Engineer: The target is a DUF4242 domain-containing protein from unclassified Chloroflexota: MPSFLAETYLARPGKARLRSAQRARGAAKKLAEHGTRIRFVRSIYVPNDEICFLVFDAISADAVEDACARAGIRFERVVEAVESPLPTSRTVPTFRHNSPVGERRRR

The starting binder is: SSSPYRLLIVPSDKGGVWLYLTSDESVISPLSINDKRKTRPYFKSEKARRYLIRILKEALKEVERKLGPNSPLSRAVRRALEELEQ

A model of the two together, with the target as the first chain:
């Protein structure tokens, strides 16, 4: 089943993030109980950018948008995405942009 | 999988791809490739660049398997690999 994410913005991501994730999980569970192929997987927080990704496995983006609407969650976009496990490693390299100018990660 | 880390691969609305290295529920290292708003990725070493290429090649197989070789995300990841391998 494809994976989708809903990109959301949270001004205060701590407890608000946890509550949004709980609502998204509940909404997806109700839709699944009524026959919609959807499952909430996890929320993913992007530090310092006020971004929270809500990750779902779902038959369609429409199902994800429905779950978010039922959960009262506003989103910037819903897009299909892929999660891939990394090979076993004790060290994971960091990635950086080739820009010394202070670009702020936004949007 | 035995690794606690995952790579989240997301299309950019500018035609490129965002890569998010995640652990648990947090992004550790975001990176965009072929995004018109960003410069080319910088790597501390050739080893880091080759590691990214290796993991993206494995990720491309998964993206193509799940979405088909002609999906927008498959094409974005393929373009990202071409840029990294230059």
């Amino acid at each position: 089943m494809p994976s989708f994410l809903a990109e959301t913005y949270l001004a205060r991501p701590g407890k608000a993030r946890l509550r949004s994730a709980q609502r998204a999980r509940g909404a997806a569970k109700k839709l699944a109980e009524h026959g919609t192929r959807i499952r909430f997987v996890r929320s993913i927080y992007v530090p310092n950018d006020e971004i929270c990704f809500l990750v779902f496995d779902a038959i369609s983006a429409d199902a994800v948008e429905d779950a978010c609407a039922r959960a009262g969650i506003r989103f910037e976009r819903v897009v299909e995405a892929v999660e891939s496990p990394l090979p076993t490693s004790r060290t994971v390299p960091t990635f950086r942009h080739n820009s010394p100018v202070g670009e702020r990660r936004r949007r | 999988s035995s690794s606690p880390y995952r790579l989240l691969i997301v299309p950019s609305d500018k035609g490129g791809v965002w890569l998010y290295l995640t652990s648990d529920e947090s992004v550790i290292s975001p990176l965009s490739i072929n995004d018109k708003r960003k410069t080319r990725p910088y790597f501390k070493s050739e080893k880091a660049r080759r590691y990214l290429i290796r993991i993206l090649k494995e990720a491309l197989k998964e993206v193509e398997r799940k979405l088909g070789p002609n999906s927008p995300l498959s094409r974005a990841v393929r373009r990202a690999l071409e840029e990294l391998e230059q």

Analyst: All structures and binding changes here are computed predictions, not measurements.

Engineer: What happens with the binder mutations Glu25Lys, Leu31Tyr and Leu73Trp?

Analyst: Glu25 forms a salt bridge with target Arg17, while Leu31 and Leu73 touch target Phe95 and Ala81, respectively. Predicted binding is greatly reduced, so the start remains the reference. Lys25 loses the bridge, Tyr31 leaves target Phe95, and Trp73 meets target Val82. A positive charge near arginine plausibly contributes.

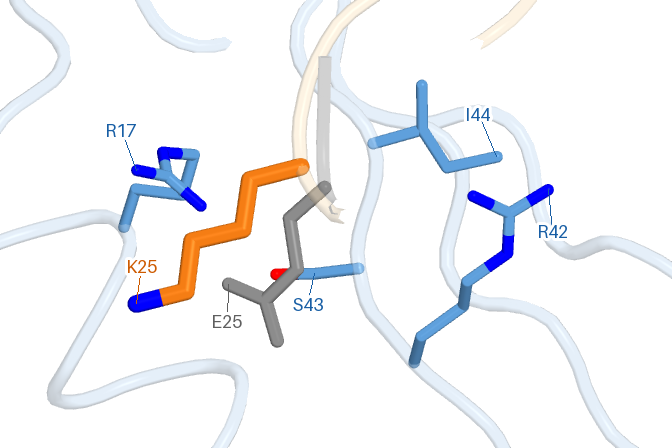
Glu25Lys near target Arg17 and Arg42, with the old side chain gray, the new orange and target residues blue. Each close-up shows one of several predicted models, with close polar atoms joined by dashes; the text follows the consensus of the predictions, so the two can differ.

Engineer: And Tyr5Pro, Glu25Asp and Ser26Val?

Analyst: Tyr5 contacts target Leu86 and Val92, Glu25 pairs with target Arg17, and Ser26 grazes target Ile44 and Tyr45. Predicted binding is improved, making this the reference. Asp25 bridges to target Arg42 and Val26 rests against target Pro47. Together these may outweigh Pro5 losing a backbone hydrogen bond to target Leu86.

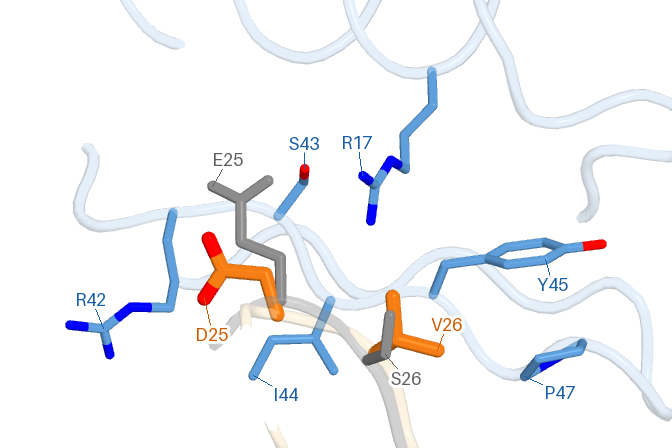
Glu25Asp and Ser26Val near target Arg17, Arg42 and Pro47.

Engineer: What about Ile9Glu with Tyr51Arg?

Analyst: Ile9, in the first strand, lies against target Val82, and helical Tyr51 against target Pro93. This variant has sharply reduced predicted binding. The binder shifts, Arg51 has no steady partner, and Glu9 meets target Phe95. Charges probably suit these nonpolar surfaces poorly.

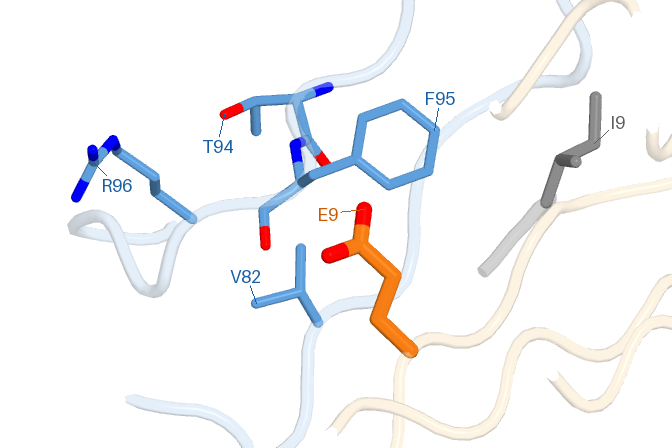
Ile9Glu near target Val82 and Phe95, with the old binder overlaid on the new pose.

Engineer: How do Leu52Tyr and Lys66Arg fare?

Analyst: In the first helix, Leu52 touches target Phe95, and Lys66 skims target Val82 and Glu83. Predicted binding is reduced. Both replacements keep those partners, so the contacts don't explain it.

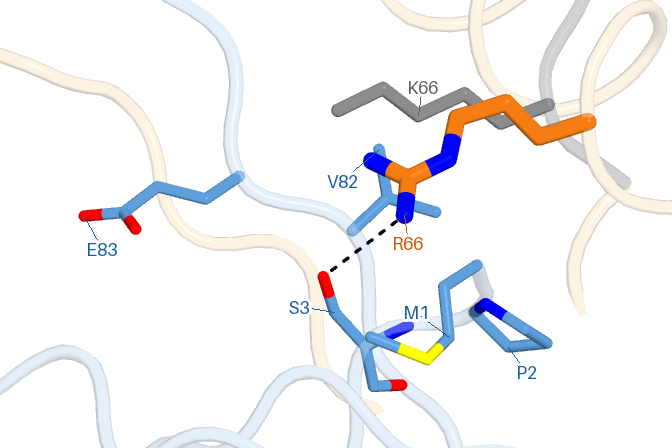
Lys66Arg beside target Val82 and Glu83.

Engineer: What of Ile9Val, Glu58Phe and Glu62His?

Analyst: Ile9 and Glu62 touch target Val82, and Glu58 touches target Pro87. Predicted binding is essentially unchanged, and the reference stays. Phe58 and His62 together cover target Ser84 through Pro87, perhaps offsetting the packing lost by Val9, which keeps only its backbone bond.

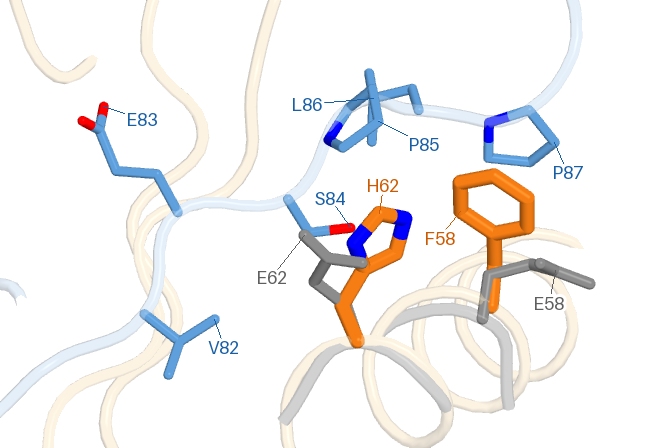
Glu62His and Glu58Phe along target Val82 through Pro87.

Engineer: And Ser29Lys with Leu73Lys?

Analyst: Ser29 hydrogen-bonds to the backbone of target Phe95, while Leu73 brushes target Glu80 through Val82. The pair leaves predicted binding greatly reduced. The binder shifts, Lys29 loses steady contact, and Lys73 makes only glancing ones. Either lysine may be hard to accommodate.

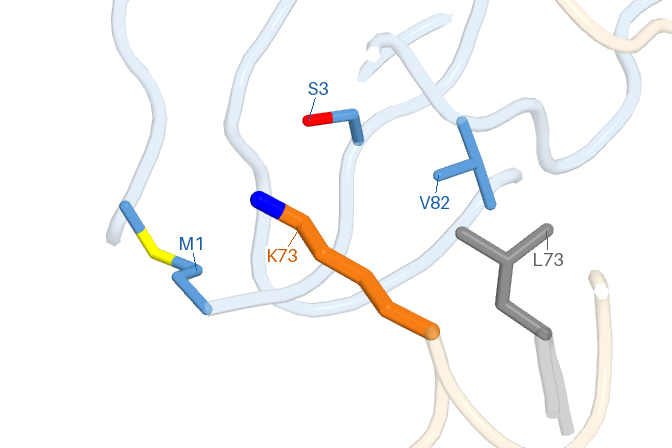
Leu73Lys near target Met1, Ser3 and Val82, with the old binder overlaid on the new pose.

Engineer: What do Val27Ile and Asp35Gln do?

Analyst: Val27, in the third strand, pairs backbones with target Tyr45 and touches target Val46. Asp35 has no steady partner. Predicted binding is reduced. Ile27 adds target Ile44, but Asp25 loses its salt bridge and Val26 its packing, suggesting the extra bulk disturbs its neighbors.

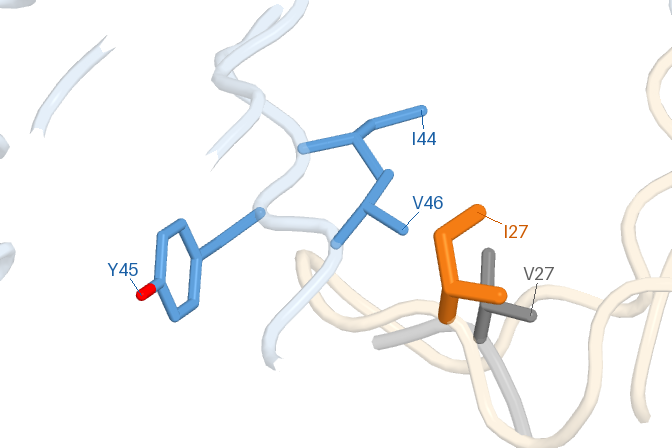
Val27Ile against target Ile44, Tyr45 and Val46.

Engineer: How about Arg6Leu, Pro11Tyr and Leu31Asp?

Analyst: Arg6 bridges to target Glu83, Pro11 contacts target Arg77 and Val79, and Leu31 lies on target Phe95. Predicted binding is greatly reduced. No reliable arrangement emerges, so new contacts are unknown. Removing a salt bridge and putting charge beside an aromatic ring could both hurt.

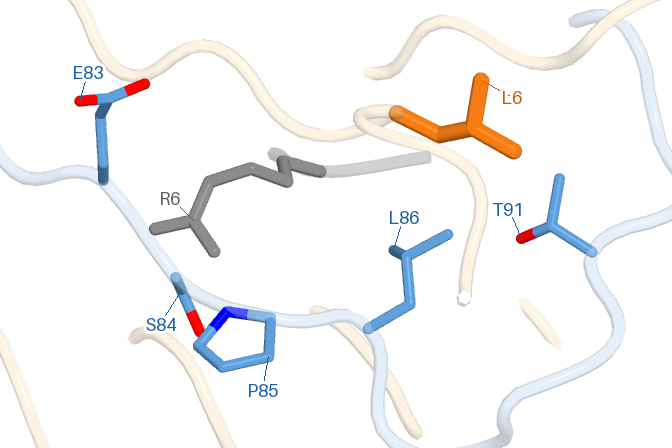
Arg6Leu near target Glu83, with the variant overlaid on the earlier pose.

Engineer: And Thr22Trp with Asp35Lys?

Analyst: Thr22, in the second strand, touches target Ile44, while loop residue Asp35 lacks a partner. With predicted binding about unchanged, the reference holds. Trp22 also reaches target Arg42, but Asp25 loses its bridge there, possibly an even trade.

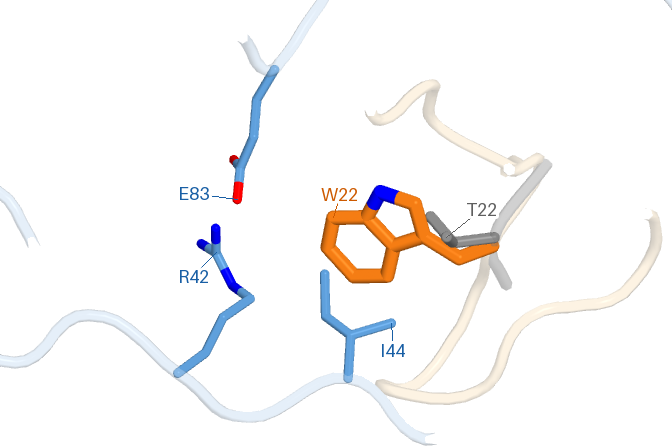
Thr22Trp beside target Arg42 and Ile44.

Engineer: What follows from Lys14Asn, Leu31Val and Ile55Thr?

Analyst: Lys14 has no steady contact, Leu31 touches target Phe95, and helical Ile55 covers target Leu86 and Pro87. These mutations reduce predicted binding. Val31 keeps its partner, but Thr55 loses target Leu86, so smaller side chains probably weaken the nonpolar packing.

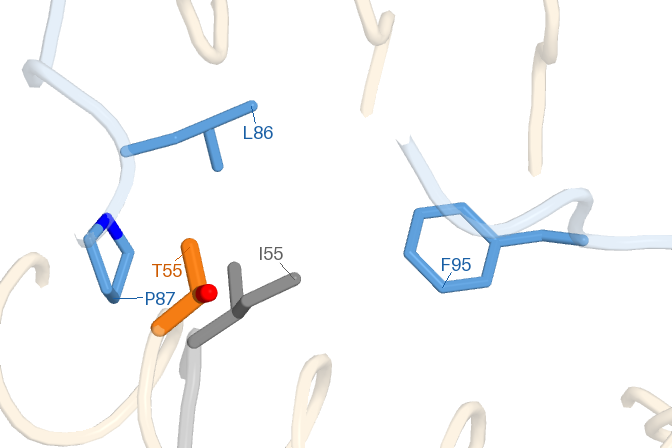
Ile55Thr near target Leu86 and Pro87.

Engineer: What about Pro30Ser and Glu62Gln?

Analyst: Pro30 grazes target Phe95 and His97, and Glu62 touches target Val82. Predicted binding is improved, and this variant becomes the reference. Ser30 remains peripheral, Gln62 moves onto target Ser84 and Pro85, and Leu7 gains packing against target Ser84 and Phe95. A neutral amide may settle better on that uncharged stretch, though Ser30 could also contribute.

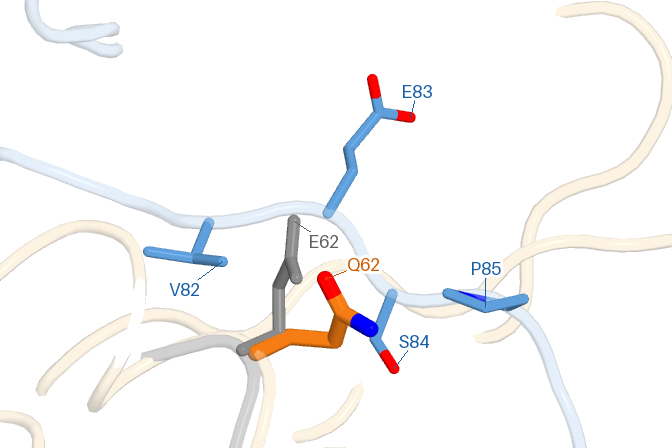
Glu62Gln alongside target Val82 through Pro85.

Engineer: And Val27Ala with Lys44Ala?

Analyst: Val27 engages target Tyr45 and Val46, while Lys44 has no steady partner. Here predicted binding is reduced. Ala27 keeps both contacts and Ala44 makes none, but Leu7 and Leu21 lose some packing. Alanine may fill position 27 too loosely.

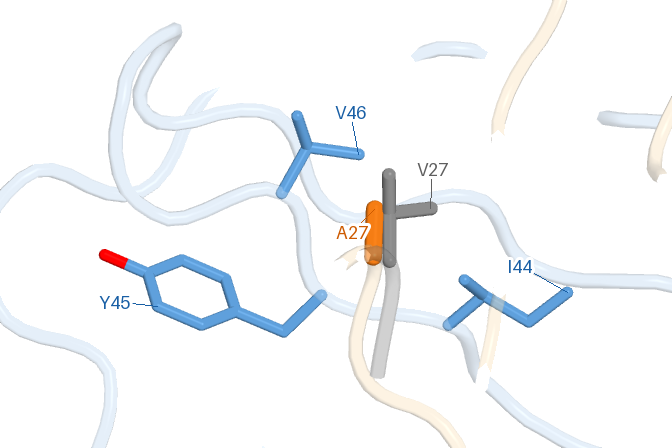
Val27Ala beside target Tyr45 and Val46.

Engineer: How do Asp13His, Val26Ala and Lys66Phe compare?

Analyst: Asp13 and Lys66 lightly touch target Arg77 and Val82, respectively, and Val26 rests on target Pro47. The result is reduced predicted binding. His13 and Phe66 pack more closely, but Ala26 no longer reaches the proline, one plausible cause.

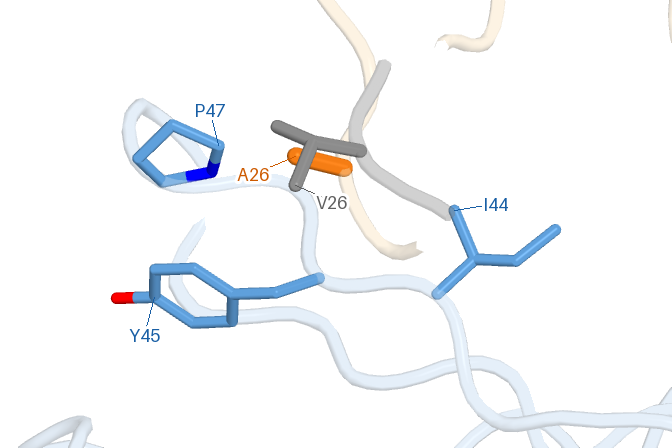
Val26Ala near target Ile44, Tyr45 and Pro47.

Engineer: What of Pro11Lys and Tyr42Phe?

Analyst: Pro11 contacts target Arg77 and Val79, and loop residue Tyr42 contacts target Arg96 and His97. Predicted binding is improved, giving a new reference. Lys11 pairs backbones with target Glu80, Asp13 bridges to target Arg77, and Phe42 only brushes target Arg96. Unlike proline, lysine has a backbone NH, which may extend the strand pairing, although neither mutation is tested alone.

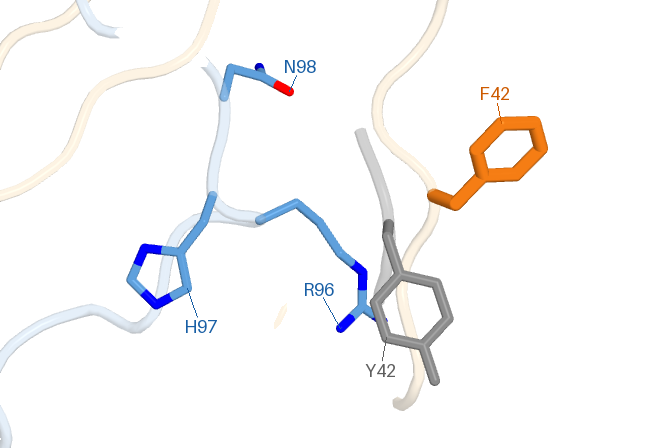
Tyr42Phe near target Arg96, His97 and Asn98.

Engineer: And Leu7Phe, Ser29Asp and Pro41Glu?

Analyst: Leu7 nestles among target Ser84, Leu86 and Phe95. Ser29 also touches that phenylalanine, and Pro41 has no steady partner. Predicted binding is roughly unchanged, so the reference stays. Phe7 keeps its backbone bond but packs only against target Leu86, Asp29 grazes target Arg96, and Glu41 stays free. The contacts don't explain why the losses are tolerated.

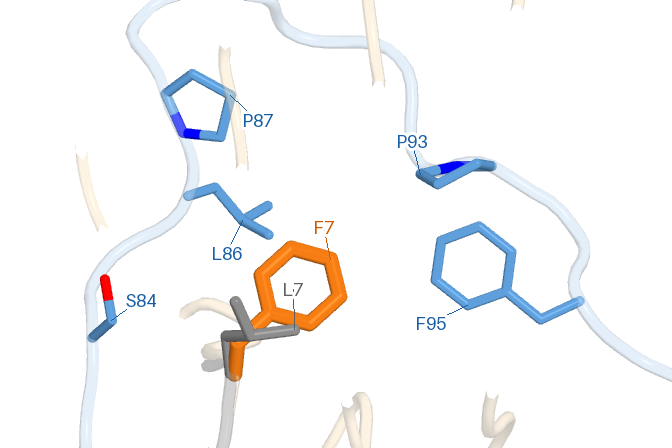
Leu7Phe among target Ser84, Leu86 and Phe95.

Engineer: What if Leu7Phe comes with Thr22Val?

Analyst: Leu7 starts with those same partners, and Thr22 touches target Ile44. This combination reduces predicted binding. Val22 keeps its contact, while Phe7 trades target Phe95 for Pro85. Leu21 loses packing in both Phe7 variants, so that alone cannot explain the difference.

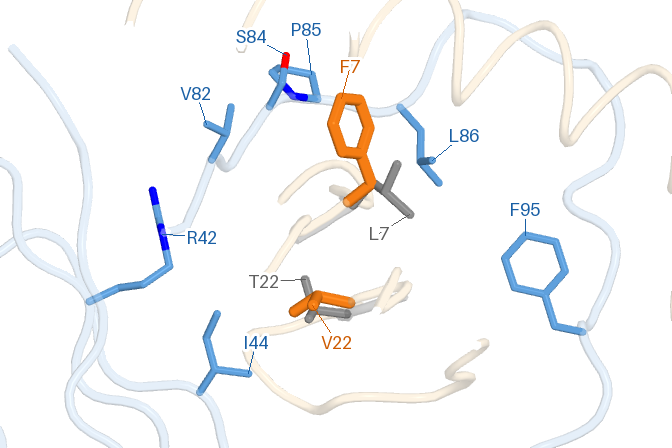
Leu7Phe and Thr22Val near target Ile44, Pro85 and Leu86.

Engineer: How about Leu8Phe, Asn34Gln and Glu58Gln?

Analyst: Leu8 lies against target Phe53, Asn34 has no steady partner, and Glu58 skims target Ser84, Pro85 and Pro87. Predicted binding is greatly reduced. Phe8 turns to target Ile44 and Glu83, Gln34 stays free, and Gln58 meets target Pro85. Lys11 loses its backbone bond, suggesting the larger ring disrupts strand pairing.

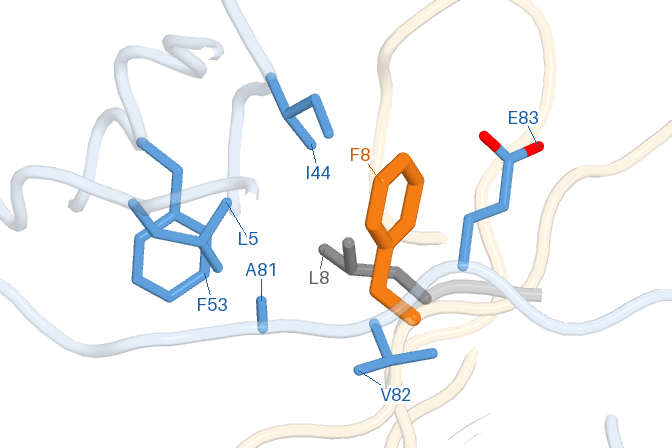
Leu8Phe among target Ile44, Phe53 and Glu83.

Engineer: Which design is best overall?

Analyst: The one carrying Tyr5Pro, Pro11Lys, Glu25Asp, Ser26Val, Pro30Ser, Tyr42Phe and Glu62Gln, with predicted binding greatly improved over the start: SSSPPRLLIVKSDKGGVWLYLTSDDVVISSLSINDKRKTRPFFKSEKARRYLIRILKEALKQVERKLGPNSPLSRAVRRALEELEQ

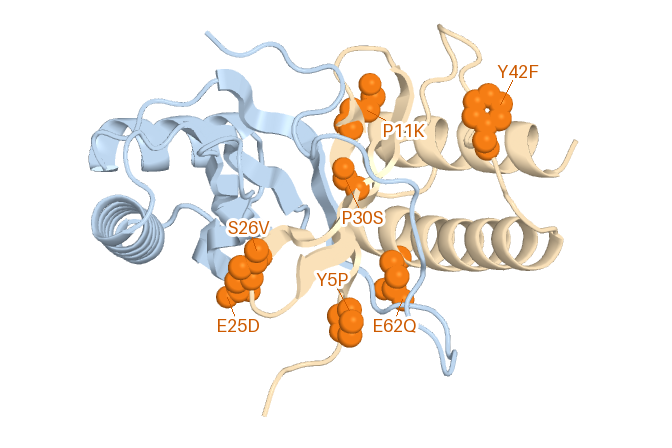
The final complex, with the target pale blue, the binder pale orange and mutated side chains as orange spheres.

Engineer: What does this target want from a binder?

Analyst: The predictions favor backbone pairing from binder positions 7, 9 and 11 to target Ser84, Val82 and Glu80, and from 25 and 27 to target Tyr45. Around this, they favor moderately sized nonpolar side chains: Leu8 on target Phe53, Val26 on target Pro47, Val27 on target Val46, Leu7 and Leu31 on target Phe95, and Ile55 on target Leu86.

The preferred polar partners are Asp25 for target Arg42, Asp13 for target Arg77, Arg6 for target Glu83, and Gln62 for target Ser84 and Pro85. The predictions disfavor charge at binder positions 9, 31, 51 and 73, lysine at 25 or 29, a ring at 8, and resizing Val27. Because every variant combines mutations, each of these preferences remains an inference.